The binder covers a patch of a tail protein from an unclassified Caudoviricetes virus, made up of a helix, the loop leading into it and neighboring strands. Polar and charged side chains are mixed with exposed hydrophobic ones across this surface.

The target sequence is: MKLSDIQPESDLKQLLLSGGITEQIYARGERPSSSLPKEFIDIALNGSINRQTTDRGIYRCIVSLTINVALKANDSINTTRESILFKKVEDIIEGSGRFFTTPNNTVFYGKSITAGYSSTVINIGYNIY

The starting design, a 78-residue minibinder, is: SLNAQFAGPVKLDAESSAEDRAELREQLPNYSLRQQMEILRFIDEQADAQRGRMSEKLYRDLKRVVRDQKREVERAMQ

Modelled complex:
């Protein structure tokens, strides 16, 4: 596999879709400029794609995944809905054999990222063969 | 359903608990009982981690919703 064939954001998006995620998933540049759905996922490459061995085509990178869930009617965080979506995502990733999560790679941002939403960021490792 | 903003703060809190129960009833049947238990344990942990970001009433109500659902799942597993 050549570096130019590596599309980490698209690969993660396709994994989640094939795993049964029905919520909207936005890779870089895909977010609509207007209304956002009640629940959605952003995906972005975090940093560079690093060679793991010499020229054998094994690479590794980190992909940031953000879970966004609209606030409840009283403007409070919807912990139940965030948690269900988080668990769905985590199970799909850990079942993939090539994407993986690590302890303490999850950051809860609450309301500080997207107005009207509560957000959690998960940093996901990707081994690329 | 849309709740009018003319309802007092007590009604808004009640709707939040109803939203949590409705979410669980809608989503949990998509999972095996073991997976439902894992989800509920995770929600319980997240409520504790996020406690400083919610009112005491919201925290207590969420914990009660989760506890009630855990008991239902445990009974079904027997």
């Amino acid at each position: 596999m050549k570096l130019s064939d590596i599309q980490p954001e698209s690969d993660l998006k396709q994994l989640l879709l094939s795993g049964g995620i029905t919520e909207q998933i936005y890779a870089r540049g895909e977010r609509p400029s207007s209304s956002l759905p009640k629940e959605f996922i952003d995906i972005a490459l975090n940093g560079s794609i690093n060679r793991q061995t010499t020229d054998r085509g094994i690479y590794r990178c980190i992909v940031s995944l953000t879970i966004n869930v609209a606030l409840k009617a009283n403007d409070s965080i919807n912990t139940t809905r965030e948690s269900i979506l988080f668990k769905k995502v985590e199970d799909i990733i850990e079942g993939s054999g090539r994407f993986f999560t690590t302890p303490n790679n999850t950051v809860f941002y609450g309301k500080s990222i997207t107005a009207g939403y509560s957000s959690t960021v998960i940093n996901i490792g990707y081994n690329i063969y | 359903s849309l709740n009018a903003q003319f309802a007092g703060p007590v009604k808004l809190d009640a709707e939040s608990s109803a939203e949590d129960r409705a979410e669980l009833r809608e989503q949990l049947p998509n999972y095996s009982l073991r997976q439902q238990m894992e989800i509920l344990r995770f929600i319980d942990e997240q409520a504790d981690a996020q406690r400083g970001r919610m009112s005491e009433k919201l925290y207590r109500d969420l914990k009660r919703v989760v506890r009630d659902q855990k008991r239902e799942v445990e009974r079904a597993m027997q």

Binder helix 2 lies along the target's loop and helix, with salt bridges from binder D20 to target K72 and from binder E23 to target R81. Helix 3 sets F42 against target S83 and F86, and helix 4 rests L62 on target T79. Each trial makes one or more swaps in the template, the best design so far. Nothing here is measured: all structures and outcomes are computed predictions.

Trial 1 swaps E to L at position 19, and the modelled complex appears less stable than the template's. Binder E19 only grazes target K72 and A73, and the variant cannot be placed with confidence. Leucine may be a poor substitute for a polar side chain beside a lysine.

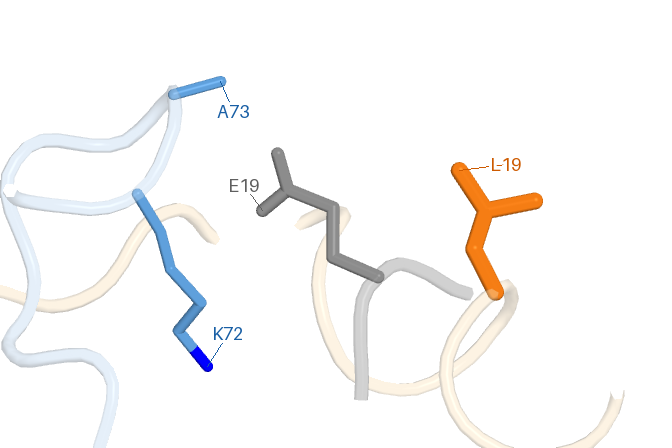
E to L at position 19, overlaid on the template's pose, with the old side chain gray, the new one orange and target K72 and A73 blue. Only one of the repeated predictions is pictured each time, with dashes for its possible hydrogen bonds; some don't hold up in repeat predictions, and the text doesn't count them.

In trial 2, it seems that I to E at position 39 and L to I at position 62 are together unfavorable to predicted binding. Binder I39 brushes target I84 and K87, while L62 sits on target T79. No reliable arrangement emerges, so either the new charge or the reshaped hydrophobic side chain could be responsible.

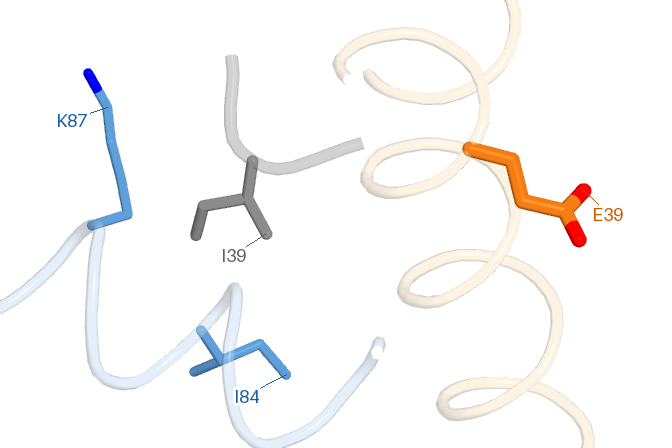
I to E at position 39, overlaid on the template's pose beside target I84 and K87.

Trial 3 combines L to Y at position 24, F to M at position 42 and A to T at position 47, and the variant is predicted to bind less strongly. All three positions face the target helix, at T80, at S83 and F86, and marginally at T79, respectively. The new contacts are uncertain, and the effects cannot be separated.

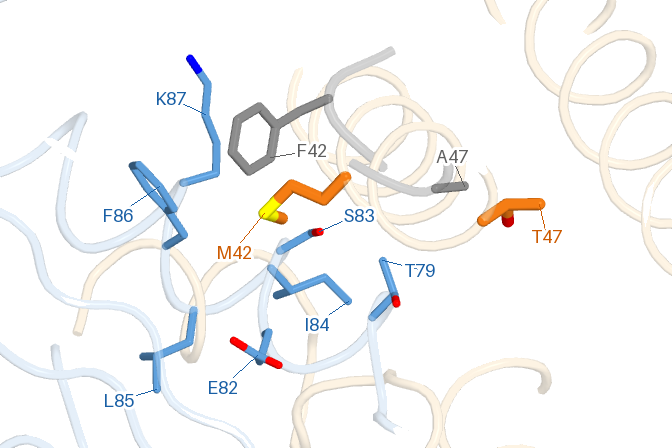
F to M at position 42 and A to T at position 47, overlaid on the template's pose near target T79, S83 and F86.

In trial 4, carrying Q to R at position 27, F to Y at position 42 and Q to Y at position 50, the modelled complex appears less stable. Binder Q27 lies against target R81 and I84, F42 against S83 and F86, and Q50 against I77. An arginine might be repelled by target R81, but the variant's placement is too doubtful to tell.

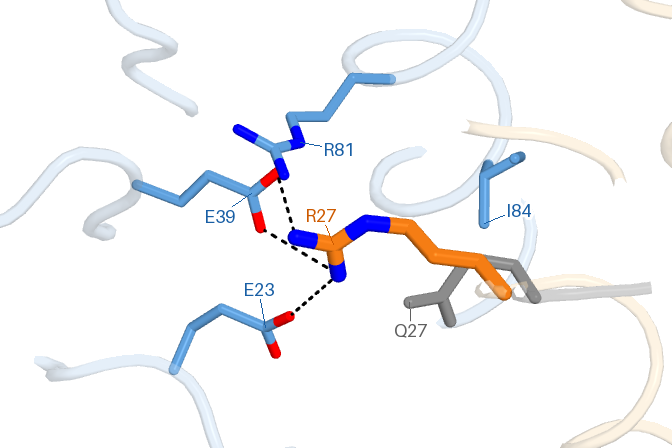
Q to R at position 27, with target residues including R81 and I84.

In trial 5, L to A at position 62 seems unfavorable to predicted binding. Leucine reaches from binder helix 4 to target T79, and with alanine the binder finds no convincing position. The shorter side chain probably leaves a gap, at the interface or among the binder's own helices.

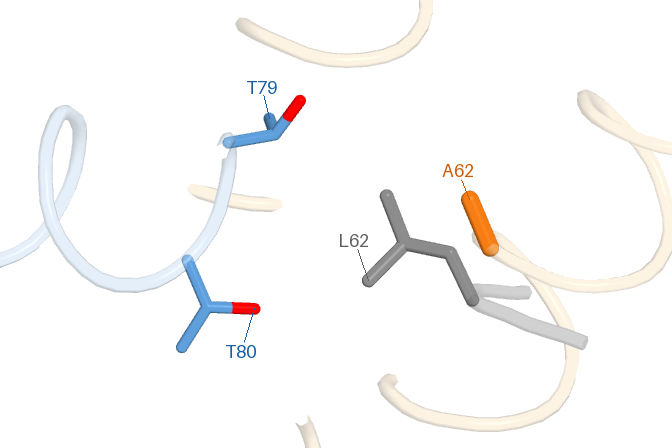
L to A at position 62, near target T79 and T80.

Trial 6 swaps E to D at position 15 and I to F at position 43, and weaker binding is expected. Binder E15 skims target A73, and I43 nestles against target S83. An aromatic ring may be too bulky so close to the target helix, though there is no dependable structure to confirm this.

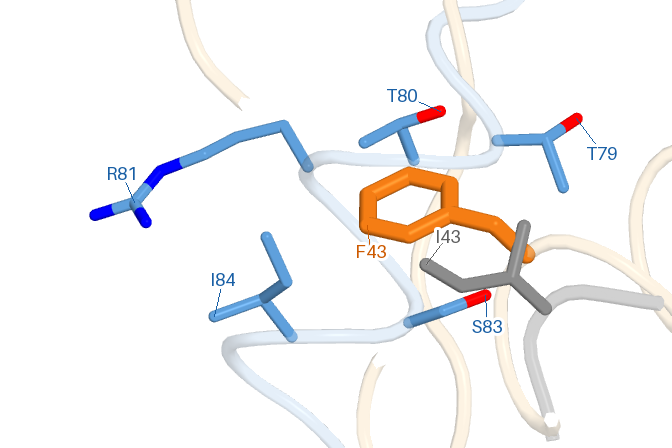
I to F at position 43, overlaid on the template's pose near target T80, S83 and I84.

Trial 7 brings L to F at position 24 and F to Y at position 42, and the computed complex appears less stable. Binder L24 meets target T80, and F42 meets target S83 and F86. Both swaps enlarge side chains already in contact, so crowding is plausible, but the new geometry is unresolved.

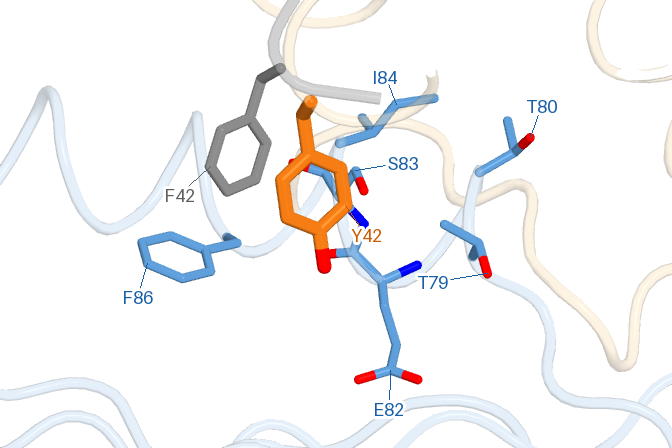
F to Y at position 42, overlaid on the template's pose near target S83 and F86.

In trial 8, it seems that D to S at position 20 with R to I at position 53 hurts predicted binding. Binder D20 pairs with target K72 and hydrogen-bonds to target T80, whereas R53 hardly reaches target F108. The variant has no clear binding position. Serine cannot form a salt bridge, which makes it a reasonable suspect, though neither swap is isolated.

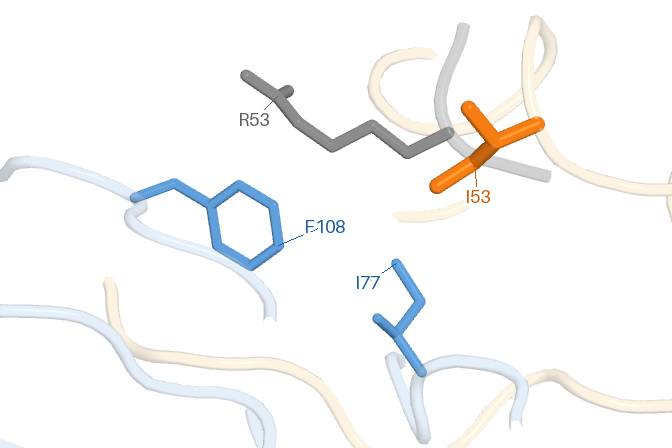
R to I at position 53, overlaid on the template's pose beside target I77 and F108.

Trial 9 swaps E to L at position 38 and F to M at position 42, and the variant is predicted to bind about as strongly as the template. Position 38 gives up its faint touch on target K87, while M42 keeps target S83 and F86 and adds K87. Elsewhere, binder Q50 gains target G110 and binder Y31 loses target K88. Flexible, hydrophobic methionine apparently can stand in for the ring here, but neither swap is kept.

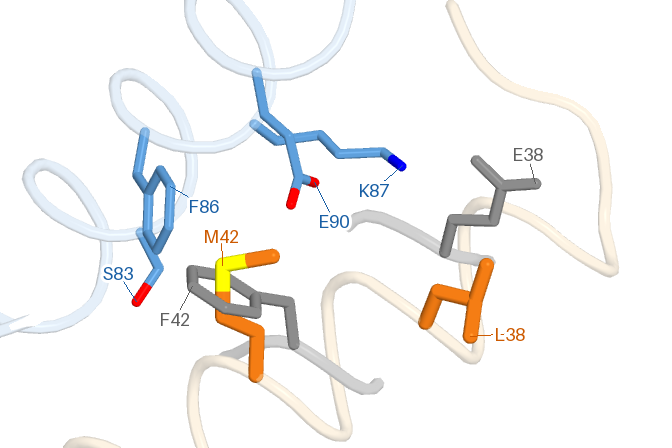
F to M at position 42 and E to L at position 38, with target S83, F86, K87 and E90.

In trial 10, carrying E to R at position 15, L to T at position 58 and L to M at position 62, the modelled complex appears less stable. Binder E15 and L58 lightly touch the target loop, at A73 and at N74 and S76, while L62 contacts target T79. The variant cannot be positioned reliably, and the old contacts single out no cause.

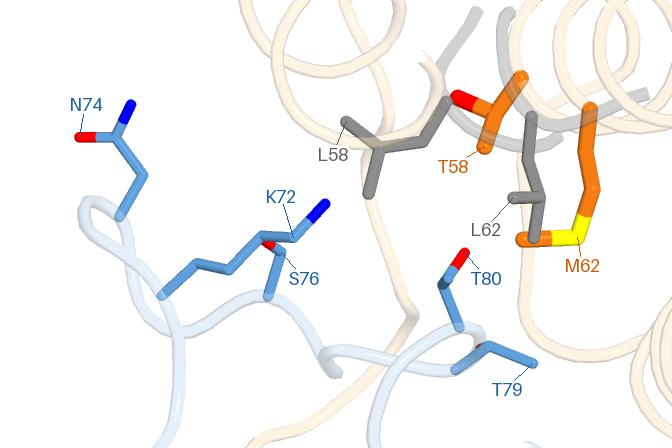
L to M at position 62 and L to T at position 58, near target N74, S76 and T79.

In trial 11, L to I at position 62 on its own seems unfavorable to predicted binding. The packing on target T79 gives way to an ill-defined complex. Isoleucine matches leucine in size but branches nearer the backbone, so shape probably matters here. This swap could also account for trial 2, leaving the effect at position 39 unknown.

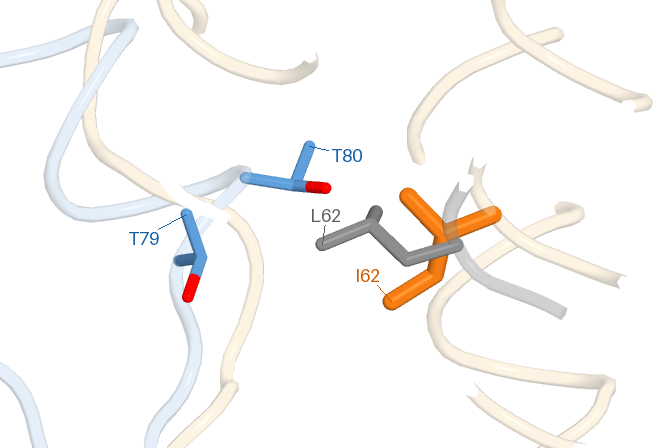
L to I at position 62, overlaid on the template's pose beside target T79 and T80.

Trial 12 swaps E to Q at position 19 and Q to R at position 50, and the variant is predicted to bind far more strongly. Binder Q19 now rests on target K72. Where Q50 meets only target I77, R50 also lies along T79, E82 and F108, hydrogen-bonding to T79 and forming a salt bridge with E82. Arginine seems suited to this mixed spot, with a long stem for packing and a positive tip for the acid. Binder Y31 loses target K88, and both swaps enter the template.

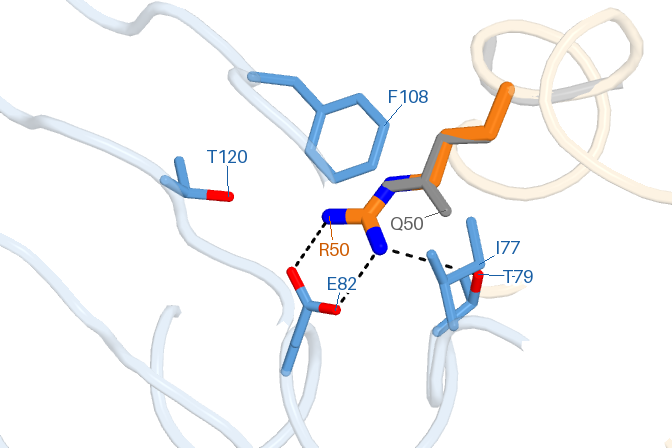
Q to R at position 50, among target I77, T79, E82, F108 and T120.

In trial 13, carrying R to A at position 34, A to R at position 49 and L to M at position 58, the modelled complex appears more stable. Positions 34 and 49 make no lasting target contact before or after, and M58 grazes target N74 and S76 as leucine does. Binder E38 gains a salt bridge with target K87, so the benefit may be indirect. All three swaps are carried forward, and none can be credited alone.

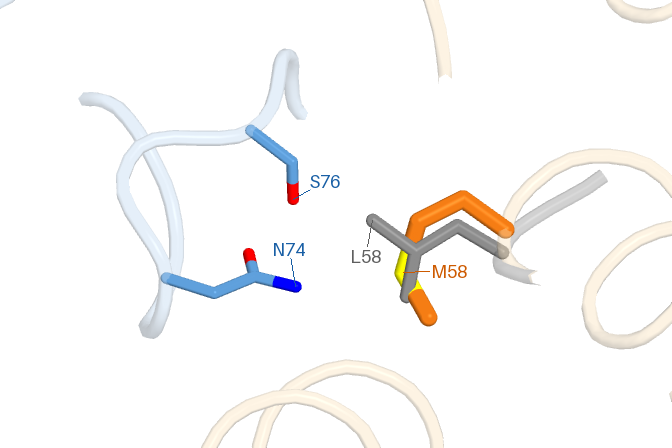
L to M at position 58, beside target N74 and S76.

In trial 14, E to M at position 15 seems highly unfavorable to predicted binding. Binder E15 only skims target A73, yet with methionine the binder's placement becomes uncertain. So slight a contact does not explain so large a loss.

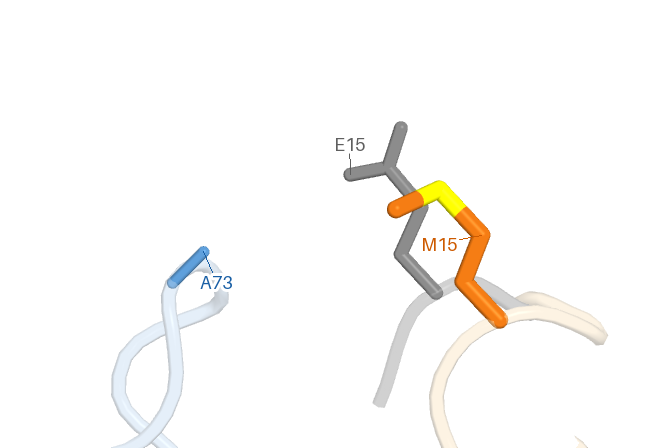
E to M at position 15, beside target A73.

Trial 15 swaps M to F at position 58, and much weaker binding is expected. Binder M58 sits at the fringe of target N74 and S76, and the variant yields no trustworthy complex. A rigid ring may not fit a space that accepts leucine or methionine.

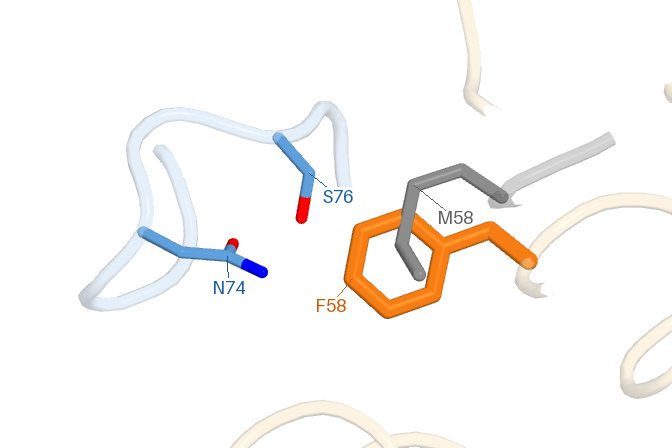
M to F at position 58, beside target N74 and S76.

Trial 16 swaps R to Q at position 50, and the computed complex appears far less stable. Glutamine keeps only target I77, losing the salt bridge with E82, the hydrogen bonds to T79 and T120, and the packing on F108. Binder D20 also loses its hydrogen bond to target T80. This reversal isolates R50 as a major contributor.

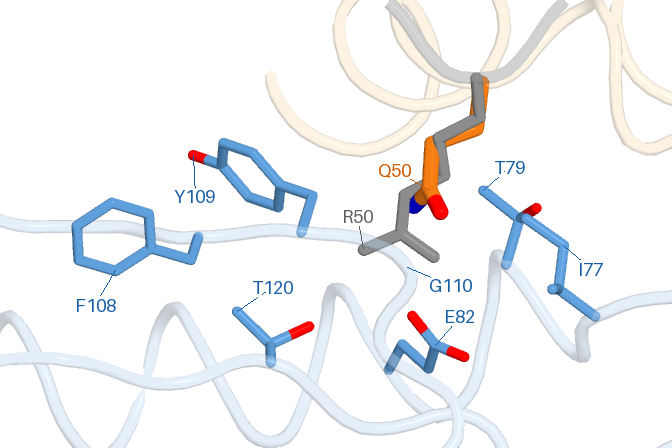
R to Q at position 50, among target I77, T79, E82, F108 and T120.

In trial 17, E to Q at position 23, R to F at position 53 and R to Q at position 64 together seem very unfavorable to predicted binding. In the template, binder E23 pairs with target R81, while R53 leans on target F108 and hydrogen-bonds to the backbone of target Y109. These contacts vanish as the binder shifts, and position 64 stays disengaged. The lost salt bridge may contribute, but the swaps are confounded.

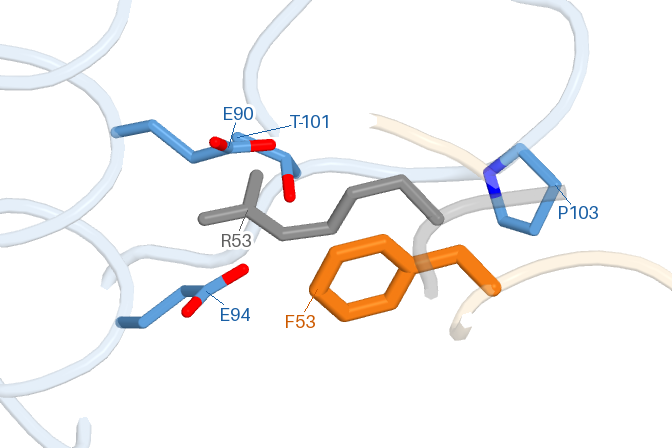
R to F at position 53, with the old binder overlaid on the new pose near target E90, E94, T101 and P103.

Trial 18 swaps Q to E at position 19 and Q to P at position 27, and the variant is predicted to bind far less strongly. Position 19 loses target K72 and a hydrogen bond to the backbone of target A73. Binder P27 still touches target I84, and E23 gains a hydrogen bond to target N78, but binder L12, D13 and S16 lose contacts with the target loop. Proline, which lacks a backbone amide hydrogen, may distort helix 2, though E19 could share the blame.

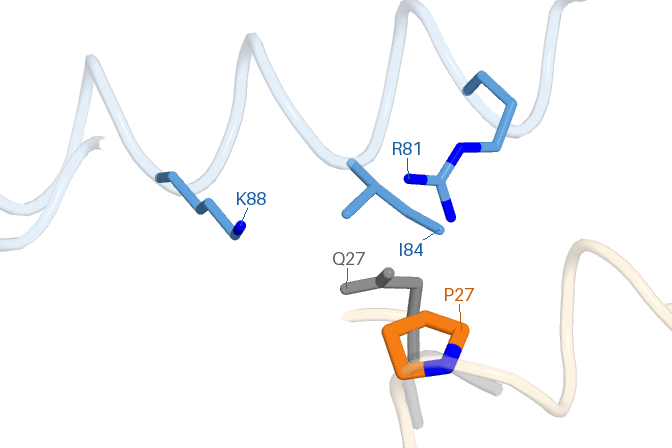
Q to P at position 27, near target R81, I84 and K88.

In trial 19, carrying R to L at position 53, the modelled complex appears more stable. Leucine trades arginine's contact with target F108 and backbone hydrogen bond to Y109 for packing on target I77, Y109 and G110. Binder Q46 also gains packing and a hydrogen bond with target Y109. A compact hydrophobic side chain apparently fits better between the loop and strand, and the swap is kept.

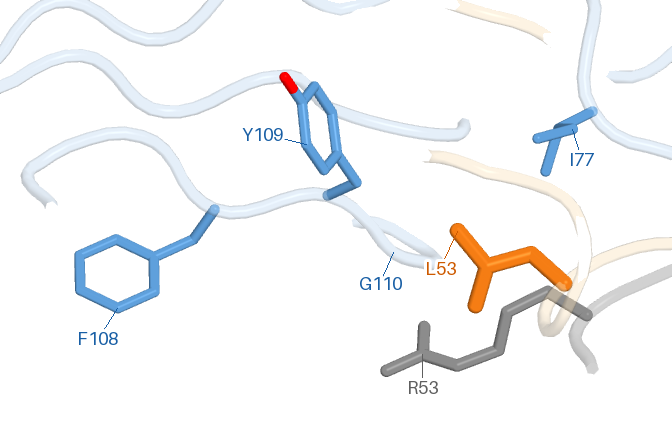
R to L at position 53, among target I77, F108, Y109 and G110.

The best design overall comes from trial 19 and is predicted to bind far better than the start. It carries Q19, A34, R49, R50, L53 and M58, and its sequence is: SLNAQFAGPVKLDAESSAQDRAELREQLPNYSLAQQMEILRFIDEQADRRRGLMSEKMYRDLKRVVRDQKREVERAMQ

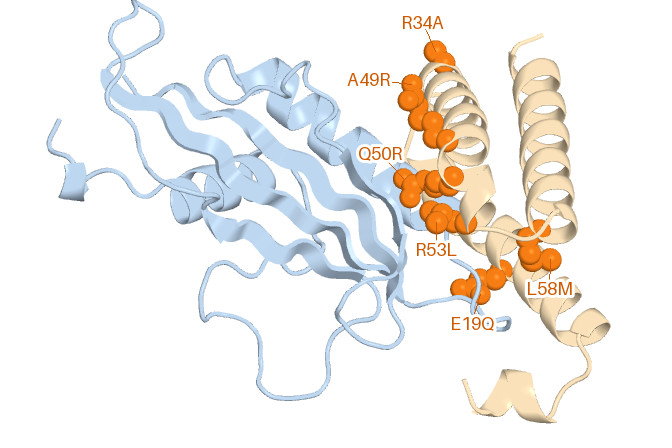
The whole final complex, with the target pale blue, the binder pale orange and side chains that differ from the start as orange spheres.

Against this target, the predictions most clearly favor arginine at binder position 50, reaching past target I77 and T79 to E82, and leucine at 53, covering target I77, Y109 and G110. They also favor leucine at 62 on target T79, and accept phenylalanine or, apparently, methionine at 42 against target S83 and F86. In the best model, binder acids at 20, 23 and 38 pair with target K72, R81 and K87, and polar D13, S16 and Q19 line the target loop, though none of these is tested alone.

The predictions argue against shortening or rebranching L62, and against a ring at 58, methionine at 15 or leucine at 19, even though the last three positions start out with very little target contact. With less certainty, because these swaps come in combinations, they also discourage proline in helix 2, removing the acids at 20 and 23, and bulkier aromatics at 24, 42 and 43.